Sequential Mutation of a 66-Residue Minibinder against an N-Acetyltransferase Domain-Containing Protein from Vescimonas

The target was an N-acetyltransferase domain-containing protein from Vescimonas, and the sequence used may represent one domain of it. All structures and outcomes reported here were computed: each verdict came from a structure prediction model's view of the interface, not from an assay, and real binding remains unknown.

Target sequence: MNIREATKNDCVHMDALLTKLIRYEARFDPNLSPEVVIEDNYAGQIAAEGCKAYVAEDHGIIVGYLYGFTYRIPQVLLQPIAIVDALYVEEGYRGKGIAKDLFRKFQEFASGCGAASIELKVMSRNRDALRLYASLGFCETKKYMALPLSQNGSK

Starting design: KIKLKEVFMPRIQKLLDAVLEEGDEEAFFELKELLNSEEFKTYNYLRGFDDADFLLDVSERKVKNK

A model of the two together, with the target as the first chain:
Amino acid sequence: MNIREATKNDCVHMDALLTKLIRYEARFDPNLSPEVVIEDNYAGQIAAEGCKAYVAEDHGIIVGYLYGFTYRIPQVLLQPIAIVDALYVEEGYRGKGIAKDLFRKFQEFASGCGAASIELKVMSRNRDALRLYASLGFCETKKYMALPLSQNGSK
Amino acid sequence: KIKLKEVFMPRIQKLLDAVLEEGDEEAFFELKELLNSEEFKTYNYLRGFDDADFLLDVSERKVKNK
Repeated sequence: MNIREATKNDCVHMDALLTKLIRYEARFDPNLSPEVVIEDNYAGQIAAEGCKAYVAEDHGIIVGYLYGFTYRIPQVLLQPIAIVDALYVEEGYRGKGIAKDLFRKFQEFASGCGAASIELKVMSRNRDALRLYASLGFCETKKYMALPLSQNGSK
Repeated sequence: KIKLKEVFMPRIQKLLDAVLEEGDEEAFFELKELLNSEEFKTYNYLRGFDDADFLLDVSERKVKNK
């Protein structure tokens, strides 16, 4: 297993993994189409300043990745904020510490940028992801709330 | 199919720096167009960049006081 920075040759595989991630997340969002496909997403992003991607490679096959970035709001924020935009590991490779290894690489990058925090979003019913992030030291800071609506208006 | 061809965050950061550090009104209109675009709204729904409305608000206030 090799954890390394992504290159341009990895971007098609990263798009495929992002598609899998979004489809997995759709299990917790009944209004999201299960047919979402991501294409041509990462090829223009991985070399950009403030962006980083790491891949997990097993015998030449990409089995997981992390994409994240930092951003600043001049005169409003004292330090940058780092965001984990996507973190995904293939189902057959989970439980082996790969996600933690990918995160630790991004943590080094975010710290080197002087970020005040690393932030992410996770679906509240995704218990495995919540356990992972708690083990990495993440604390909940905000709740995003939704009220499902009924067509017949009963209540 | 959803195709996310735009490089959002580096472009947002460049425009935001121009607006907030220099009061660049053309950069503000470009930032507003980008954050209101269907491509960015699709990205934002899928990944969740919470600060977009806040960035527009502070940017607008900056250029209105020019």

In its modelled pose, the starting binder lay across a largely hydrophobic surface with charged edges. Its N-terminal loop ran along target residues Val36 to Asp40, where Lys1 formed a salt bridge with Glu39. Helix 1 crossed Phe69, Tyr71, Ile73 and Pro74. Helix 3 placed Tyr43, Tyr45 and Arg47 near the acidic residues Asp85, Asp29 and Glu25, and helix 4 covered Ile73 and Val76. In each trial, mutations were made to the working design, which was replaced only when a variant was predicted to be better.

1. The first trial combined Gln13Met+Leu55Met. Gln13, on helix 1, touched target Tyr71 and Arg72 and hydrogen-bonded through its side chain to the Arg72 backbone; Leu55, on helix 4, rested against Ile73. Next to the working design, the variant was predicted to bind the target far worse, and it was set aside. The model no longer settled on a reliable pose, so the contacts could not show which mutation was responsible.

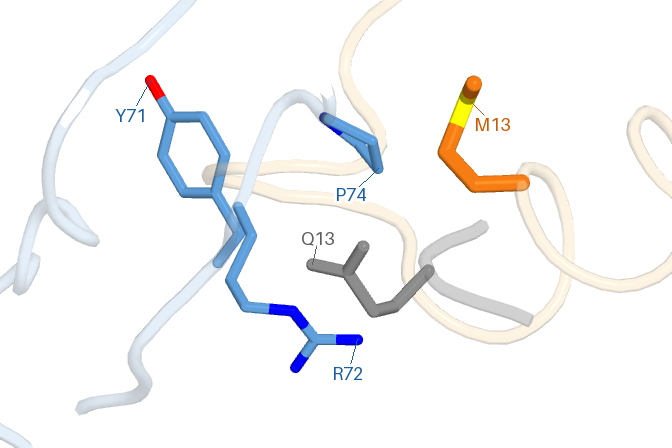
Close-up of Gln13Met with target residues Tyr71, Arg72 and Pro74, the variant laid onto the earlier design's pose (old side chain gray, new one orange, target residues blue). In every panel, a dashed line is a polar contact in that particular model; the discussion ignores those that don't recur across predictions.

2. The second trial combined Glu6Pro+Leu20Met. Glu6, in the loop, came only marginally near target Gln45. Leu20, on helix 1, lay against Ile73 and Pro74, and its backbone hydrogen-bonded to Gln75. Against the target, the variant was predicted to perform better, and it became the working design. Pro6 made no lasting contact, while Met20 kept Pro74 and the backbone bond but lost Ile73. Lys1 gained Val37. These modest shifts do not explain the gain.

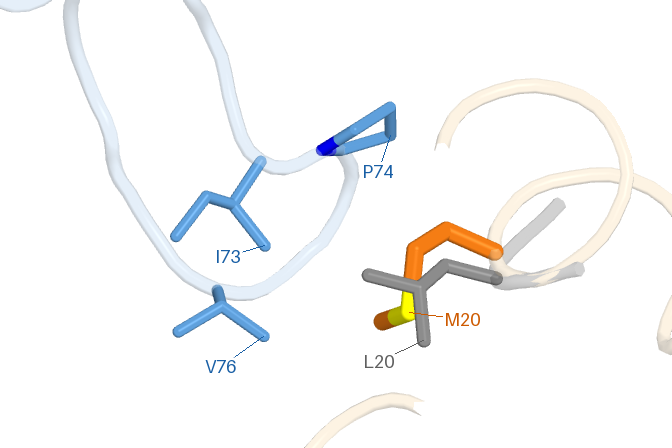
Close-up of Leu20Met with target residues Ile73, Pro74 and Val76.

3. The third trial combined Gln13Tyr+Leu16Phe+Tyr43Phe+Tyr45Phe. Gln13 held the Arg72 backbone, and Leu16 sat on target Ile73. Tyr43 and Tyr45 hydrogen-bonded to Asp85 and Asp29. Introducing the four mutations was predicted to decrease affinity greatly, and the working design stood. No reliable pose remained. One plausible contribution is that phenylalanine lacks the hydroxyl with which tyrosine can bond to an aspartate, but the four changes were not separated.

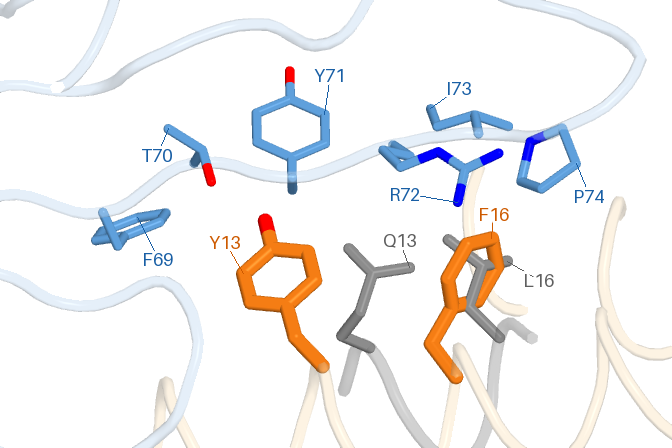
Close-up of Gln13Tyr and Leu16Phe with target residues Phe69, Thr70, Tyr71, Arg72, Ile73 and Pro74.

4. The fourth trial combined Leu4Ile+Met9Phe+Leu16Phe+Met20Leu. Leu4 touched target Ile38, Met9 touched Phe69 and Tyr71, and Leu16 touched Ile73; Met20 met Pro74 and bonded to Gln75 through its backbone. By the model's estimate, the combination compromised binding, and it was not carried forward. Ile4 and Phe16 kept their contacts, but Phe9 lost Tyr71 and Leu20 lost the backbone bond. Arg47 also lost a salt bridge with Asp85. The thinner interface fits the decline without singling out a mutation.

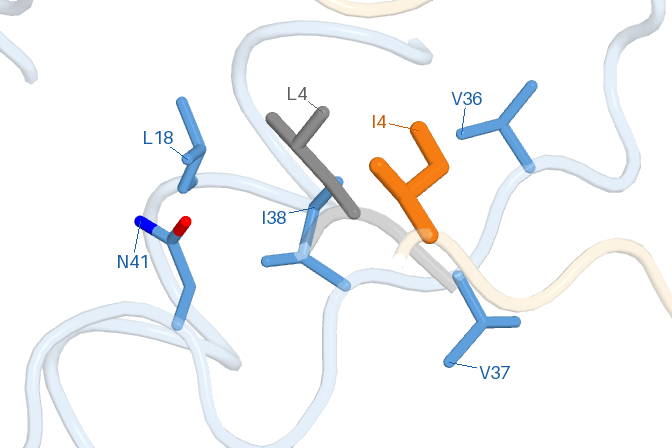
Close-up of Leu4Ile with target residues Leu18, Val36, Val37, Ile38 and Asn41.

5. The fifth trial combined Leu4Gln+Met9Ala, again replacing the residues that met target Ile38 (Leu4) and Phe69 with Tyr71 (Met9). Carrying both, the binder was predicted to form a far weaker interaction than the working design, which was retained. Gln4 still reached Ile38, whereas Ala9 kept only Phe69. Alanine's small size and glutamine's polarity both seem poorly suited to these hydrophobic contacts, though their shares are unknown.

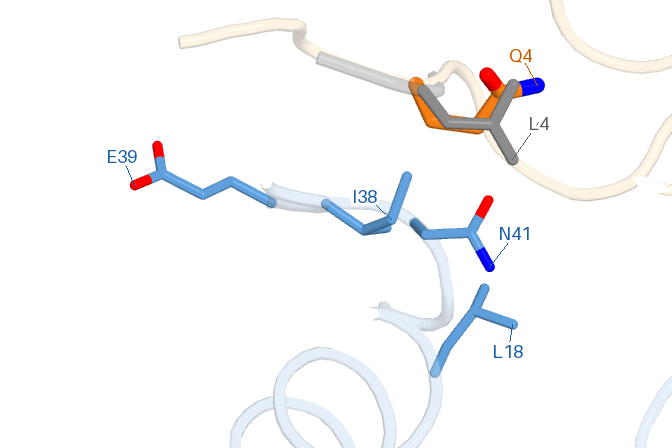
Close-up of Leu4Gln with target residues Leu18, Ile38, Glu39 and Asn41.

6. The sixth trial combined Asp51Arg+Phe54Leu. Asp51, in the loop before helix 4, hydrogen-bonded to target Tyr71, and Phe54 covered Ile73 and Val76. Predicted binding stayed about where it was, and the working design was kept. Arg51 still bonded to Tyr71 and added a salt bridge with Glu119. Leu54 lost Val76, which the binder's Val58 then reached, while Lys1 lost Val37. Gains and losses may simply have offset one another.

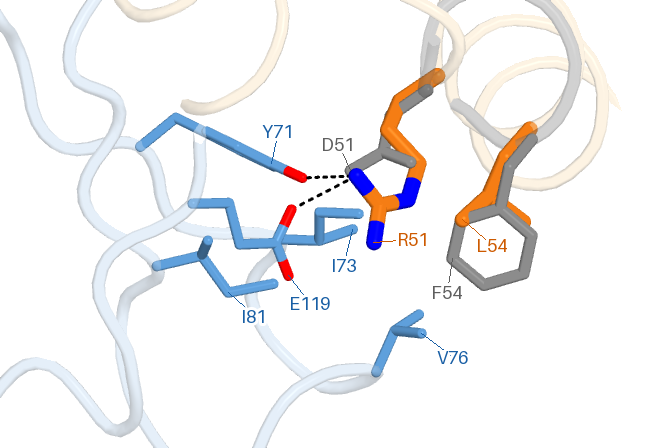
Close-up of Asp51Arg and Phe54Leu with target residues Tyr71, Ile73, Val76, Ile81 and Glu119.

7. The seventh trial combined Phe54Leu+Leu55Ile on helix 4, where Phe54 touched target Ile73 and Val76 and Leu55 touched Ile73. Next to the working design, this variant was predicted to bind better, and it took over that role. Both new residues stayed on Ile73. Val58 again reached Val76, Leu16 gained Pro74 and Asp51 gained Ile73. The smaller Leu54 may have left room for neighbouring side chains, although the pair was not separated.

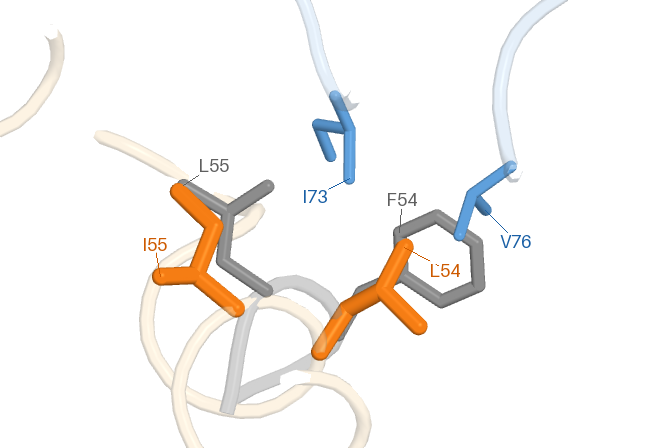
Close-up of Phe54Leu and Leu55Ile with target residues Ile73 and Val76.

8. The eighth trial combined Leu16Ile+Tyr43Arg. Leu16 lay against target Ile73 and Pro74, and Tyr43 hydrogen-bonded to Asp85. Against the target, the variant was predicted to perform on par with the working design, which was left unchanged. Ile16 kept Ile73 but lost Pro74, while Arg43 exchanged the hydrogen bond for a salt bridge with Asp85. A positive charge opposite an acidic residue probably made up for the lost tyrosine.

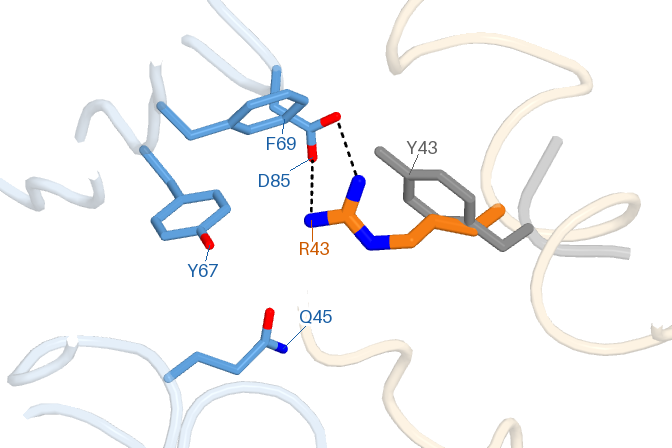
Close-up of Tyr43Arg with target residues Gln45, Tyr67, Phe69 and Asp85.

9. The ninth trial combined Lys1Tyr+Lys3Leu+Phe8Tyr+Gln13Phe. Lys1 touched target Val37, Lys3 formed a salt bridge with Asp40, and Phe8 had no lasting contact. Gln13 held the Arg72 backbone. Introducing the four was predicted to increase affinity, and the variant became the working design. Tyr1 kept Val37, Leu3 met Val37 and Glu39, and Tyr8 met Gly44 and Gln45. Phe13 gave up the hydrogen bond but gained Phe69 and Tyr71. This aromatic match may have helped, though it was not isolated.

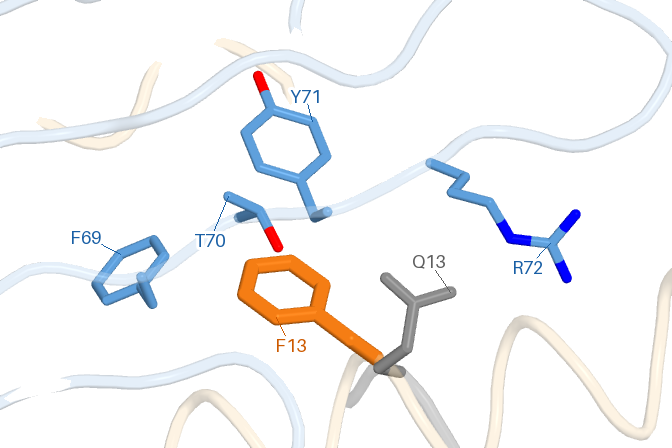
Close-up of Gln13Phe with target residues Phe69, Thr70, Tyr71 and Arg72.

10. The tenth trial combined Tyr1Arg+Tyr8Lys, replacing the loop tyrosines that touched target Val37 (Tyr1) and Gly44 with Gln45 (Tyr8). By the model's estimate, the pair boosted binding, and it was carried forward as the working design. Arg1 kept Val37 and added a salt bridge with Glu39. Lys8 hydrogen-bonded through its side chain to the backbone of Asp40 and Ala43 and touched Asn41 and Gln45. The added charge and polarity plausibly suited this stretch.

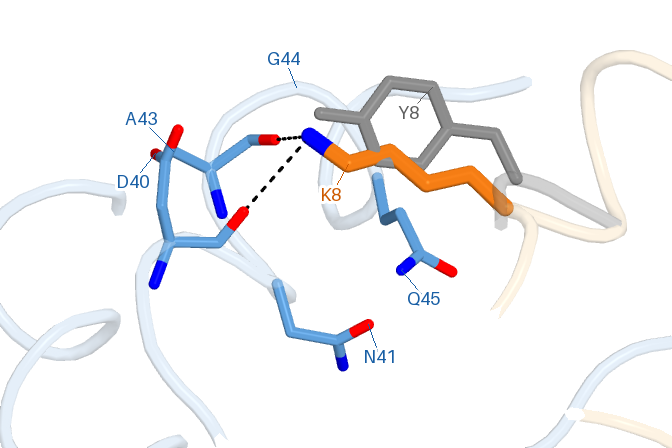
Close-up of Tyr8Lys with target residues Asp40, Asn41, Ala43, Gly44 and Gln45.

11. The eleventh trial combined Arg1Lys+Phe13Gln. Arg1 touched target Val37 and paired with Glu39; Phe13 lay against Phe69 and Tyr71. Carrying both, the binder was predicted to interact far more weakly than the working design, which remained in place. Lys1 preserved both of Arg1's contacts. Gln13 recovered the bond to the Arg72 backbone but lost both aromatic partners, and Lys8 lost Asn41 and its bond to Asp40. Loss of the aromatic side chain is the likelier reason.

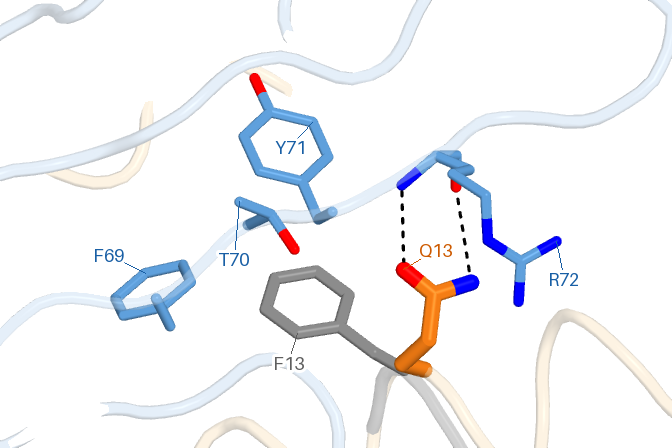
Close-up of Phe13Gln with target residues Phe69, Thr70, Tyr71 and Arg72.

12. The twelfth trial combined Arg1Leu+Tyr43His+Arg47Met+Leu54Met. Arg1 paired with target Glu39, Tyr43 hydrogen-bonded to Asp85, and Leu54 covered Ile73 and Val76. Arg47 formed a salt bridge with Glu25 and bonded to the Asp85 backbone. Predicted binding went down sharply, and the working design stayed. His43 kept its hydrogen bond, but Leu1 and Met47 lost their salt bridges and Met54 was left with only marginal contact. Removing two positive charges that faced acidic residues probably contributed.

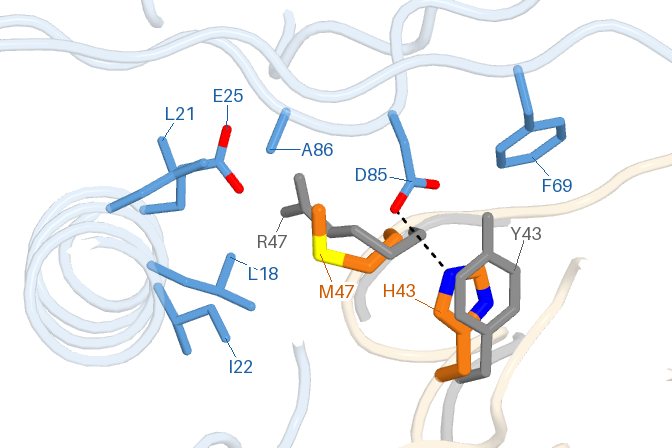
Close-up of Arg47Met and Tyr43His with target residues Leu18, Leu21, Ile22, Glu25, Phe69, Asp85 and Ala86.

13. The thirteenth trial combined Phe13Met+Asp51Asn. Phe13 touched target Phe69 and Tyr71; Asp51 hydrogen-bonded to Tyr71 and touched Ile73. Next to the working design, the variant was predicted to bind far worse, and it was dropped. Met13 kept only Tyr71, while Asn51 kept its hydrogen bond but lost Ile73. Methionine's lack of an aromatic ring may have mattered between two aromatic target residues, though Asn51 could also have contributed.

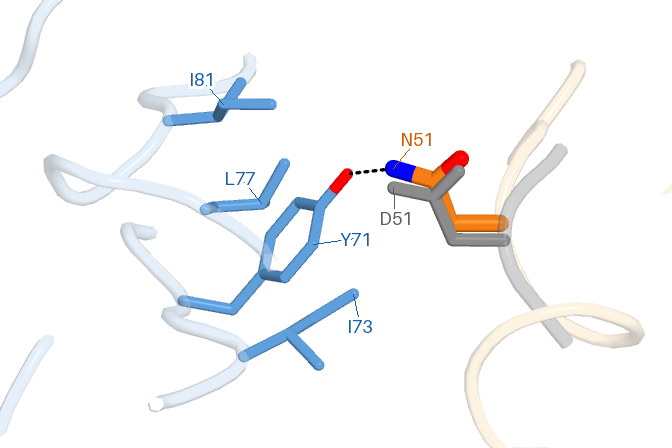
Close-up of Asp51Asn with target residues Tyr71, Ile73, Leu77 and Ile81.

14. The fourteenth trial combined Leu3Lys+Leu4Ile. Leu3 rested against target Glu39; Leu4 met Val36 and shared a backbone hydrogen bond with Val37. Against the target, the variant was predicted to perform worse, and the working design was kept. Lys3 gained a salt bridge with Glu39, and Ile4 kept its contacts and added Ile38. Elsewhere, Lys8 lost Asn41 and Leu54 lost Val76. The local contacts look no poorer, so they do not account for the decline.

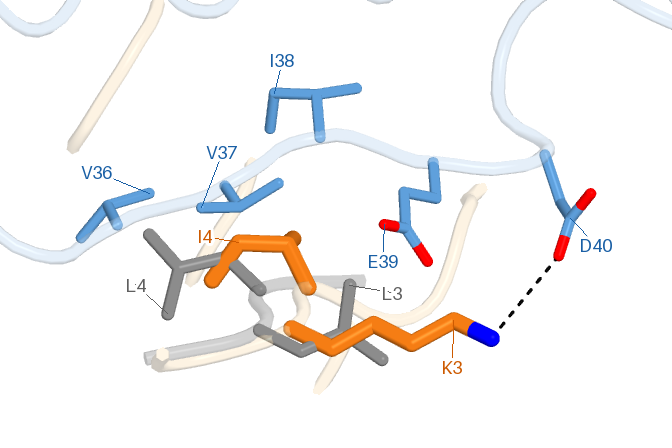
Close-up of Leu4Ile and Leu3Lys with target residues Val36, Val37, Ile38, Glu39 and Asp40.

15. The fifteenth trial combined Lys8Tyr+Phe13Met. Lys8 bonded to the backbone of target Asp40 and Ala43, and Phe13 touched Phe69 and Tyr71. Introducing the pair was predicted to decrease affinity greatly, so it was not adopted. Tyr8 met Gly44 and Gln45 without those hydrogen bonds. Met13 lost Phe69 but touched Tyr71 and Arg72, and Leu54 lost both its contacts. The missing polar bonds and aromatic contact may both have counted.

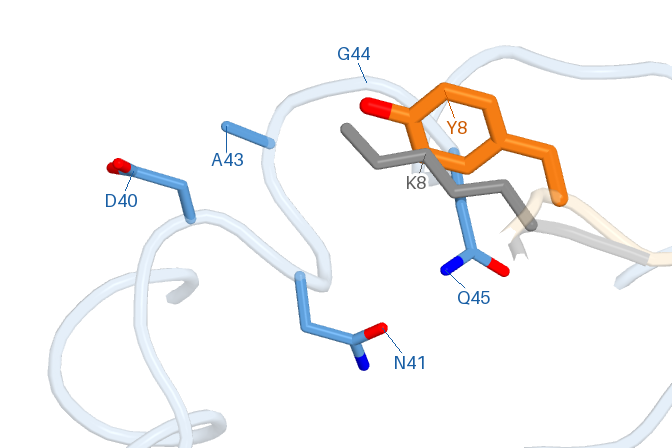
Close-up of Lys8Tyr with target residues Asp40, Asn41, Ala43, Gly44 and Gln45.

16. The sixteenth trial combined Leu3Lys+Asp50Gln. Leu3 touched target Glu39, and Asp50 formed salt bridges with Lys121 and Lys142. By the model's estimate, the pair compromised binding, and the working design was retained. Lys3 again paired with Glu39, but Gln50 came only marginally near Lys142, and Lys8 lost its hydrogen bonds to Asp40 and Ala43. Uncharged glutamine cannot replace aspartate's salt bridges, which offers a likely partial reason.

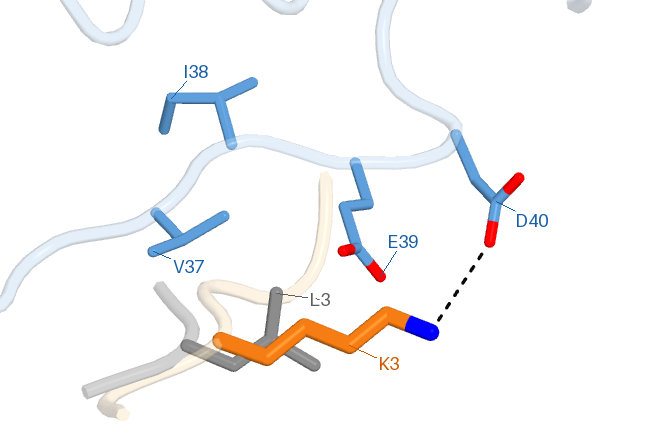
Close-up of Leu3Lys with target residues Val37, Ile38, Glu39 and Asp40.

17. The seventeenth trial combined Lys8Phe+Phe13Gln, replacing the lysine bonded to the target backbone at Asp40 and Ala43 and the phenylalanine on Phe69 and Tyr71. Carrying both, the binder was predicted to form a far weaker interaction than the working design, which again stood. Phe8 found no lasting contact, and Gln13 returned to Arg72, bonding to its backbone. Nonpolar Phe8 could not replace the lysine's hydrogen bonds, and the aromatic contacts of Phe13 were lost as well.

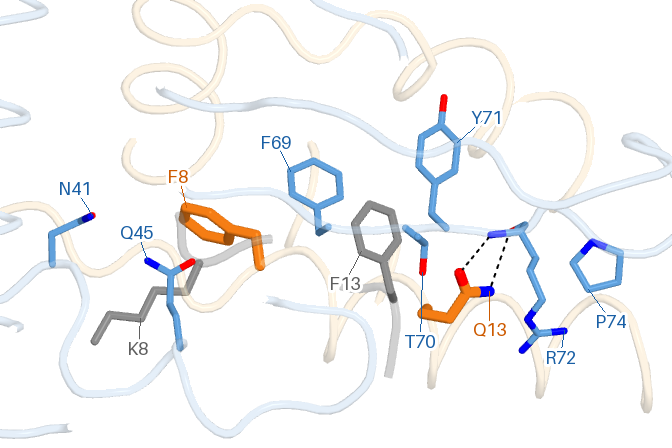
Close-up of Phe13Gln and Lys8Phe with target residues Asn41, Gln45, Phe69, Thr70, Tyr71, Arg72 and Pro74.

The best design overall was therefore the variant from trial 10, predicted to bind far better than the starting design. It carried Lys1Arg+Lys3Leu+Glu6Pro+Phe8Lys+Gln13Phe+Leu20Met+Phe54Leu+Leu55Ile.

Final design: RILLKPVKMPRIFKLLDAVMEEGDEEAFFELKELLNSEEFKTYNYLRGFDDADLILDVSERKVKNK

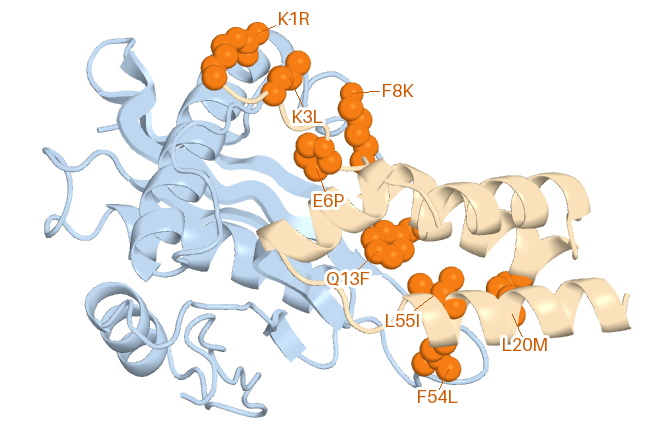
The whole final complex, with the target in pale blue, the binder in pale orange and the side chains that differ from the start as orange spheres.

Taken together, the predictions favored a binder that matches a hydrophobic centre and charged edges. At position 13, phenylalanine suited target Phe69 and Tyr71; each later change to glutamine or methionine accompanied a large predicted loss, though never alone. Position 8 favored lysine, whose side chain could bond to the target backbone at Asp40 and Ala43, over tyrosine or phenylalanine. Position 1 favored a positive charge near Glu39, and arginine at position 47 suited Glu25 and Asp85. Position 43 called for a group able to engage Asp85: tyrosine and arginine were both tolerated. Aspartate at position 50 suited Lys121 and Lys142. Leucine and isoleucine served at positions 54 and 55 against Ile73. The predictions advised against shrinking Met9 to alanine, removing the charges at positions 1, 47 and 50, or assuming that an added salt bridge always helps, since Lys3 gained one in two variants predicted to be worse. Because the mutations were tested in combination, these remain preferences, not isolated effects.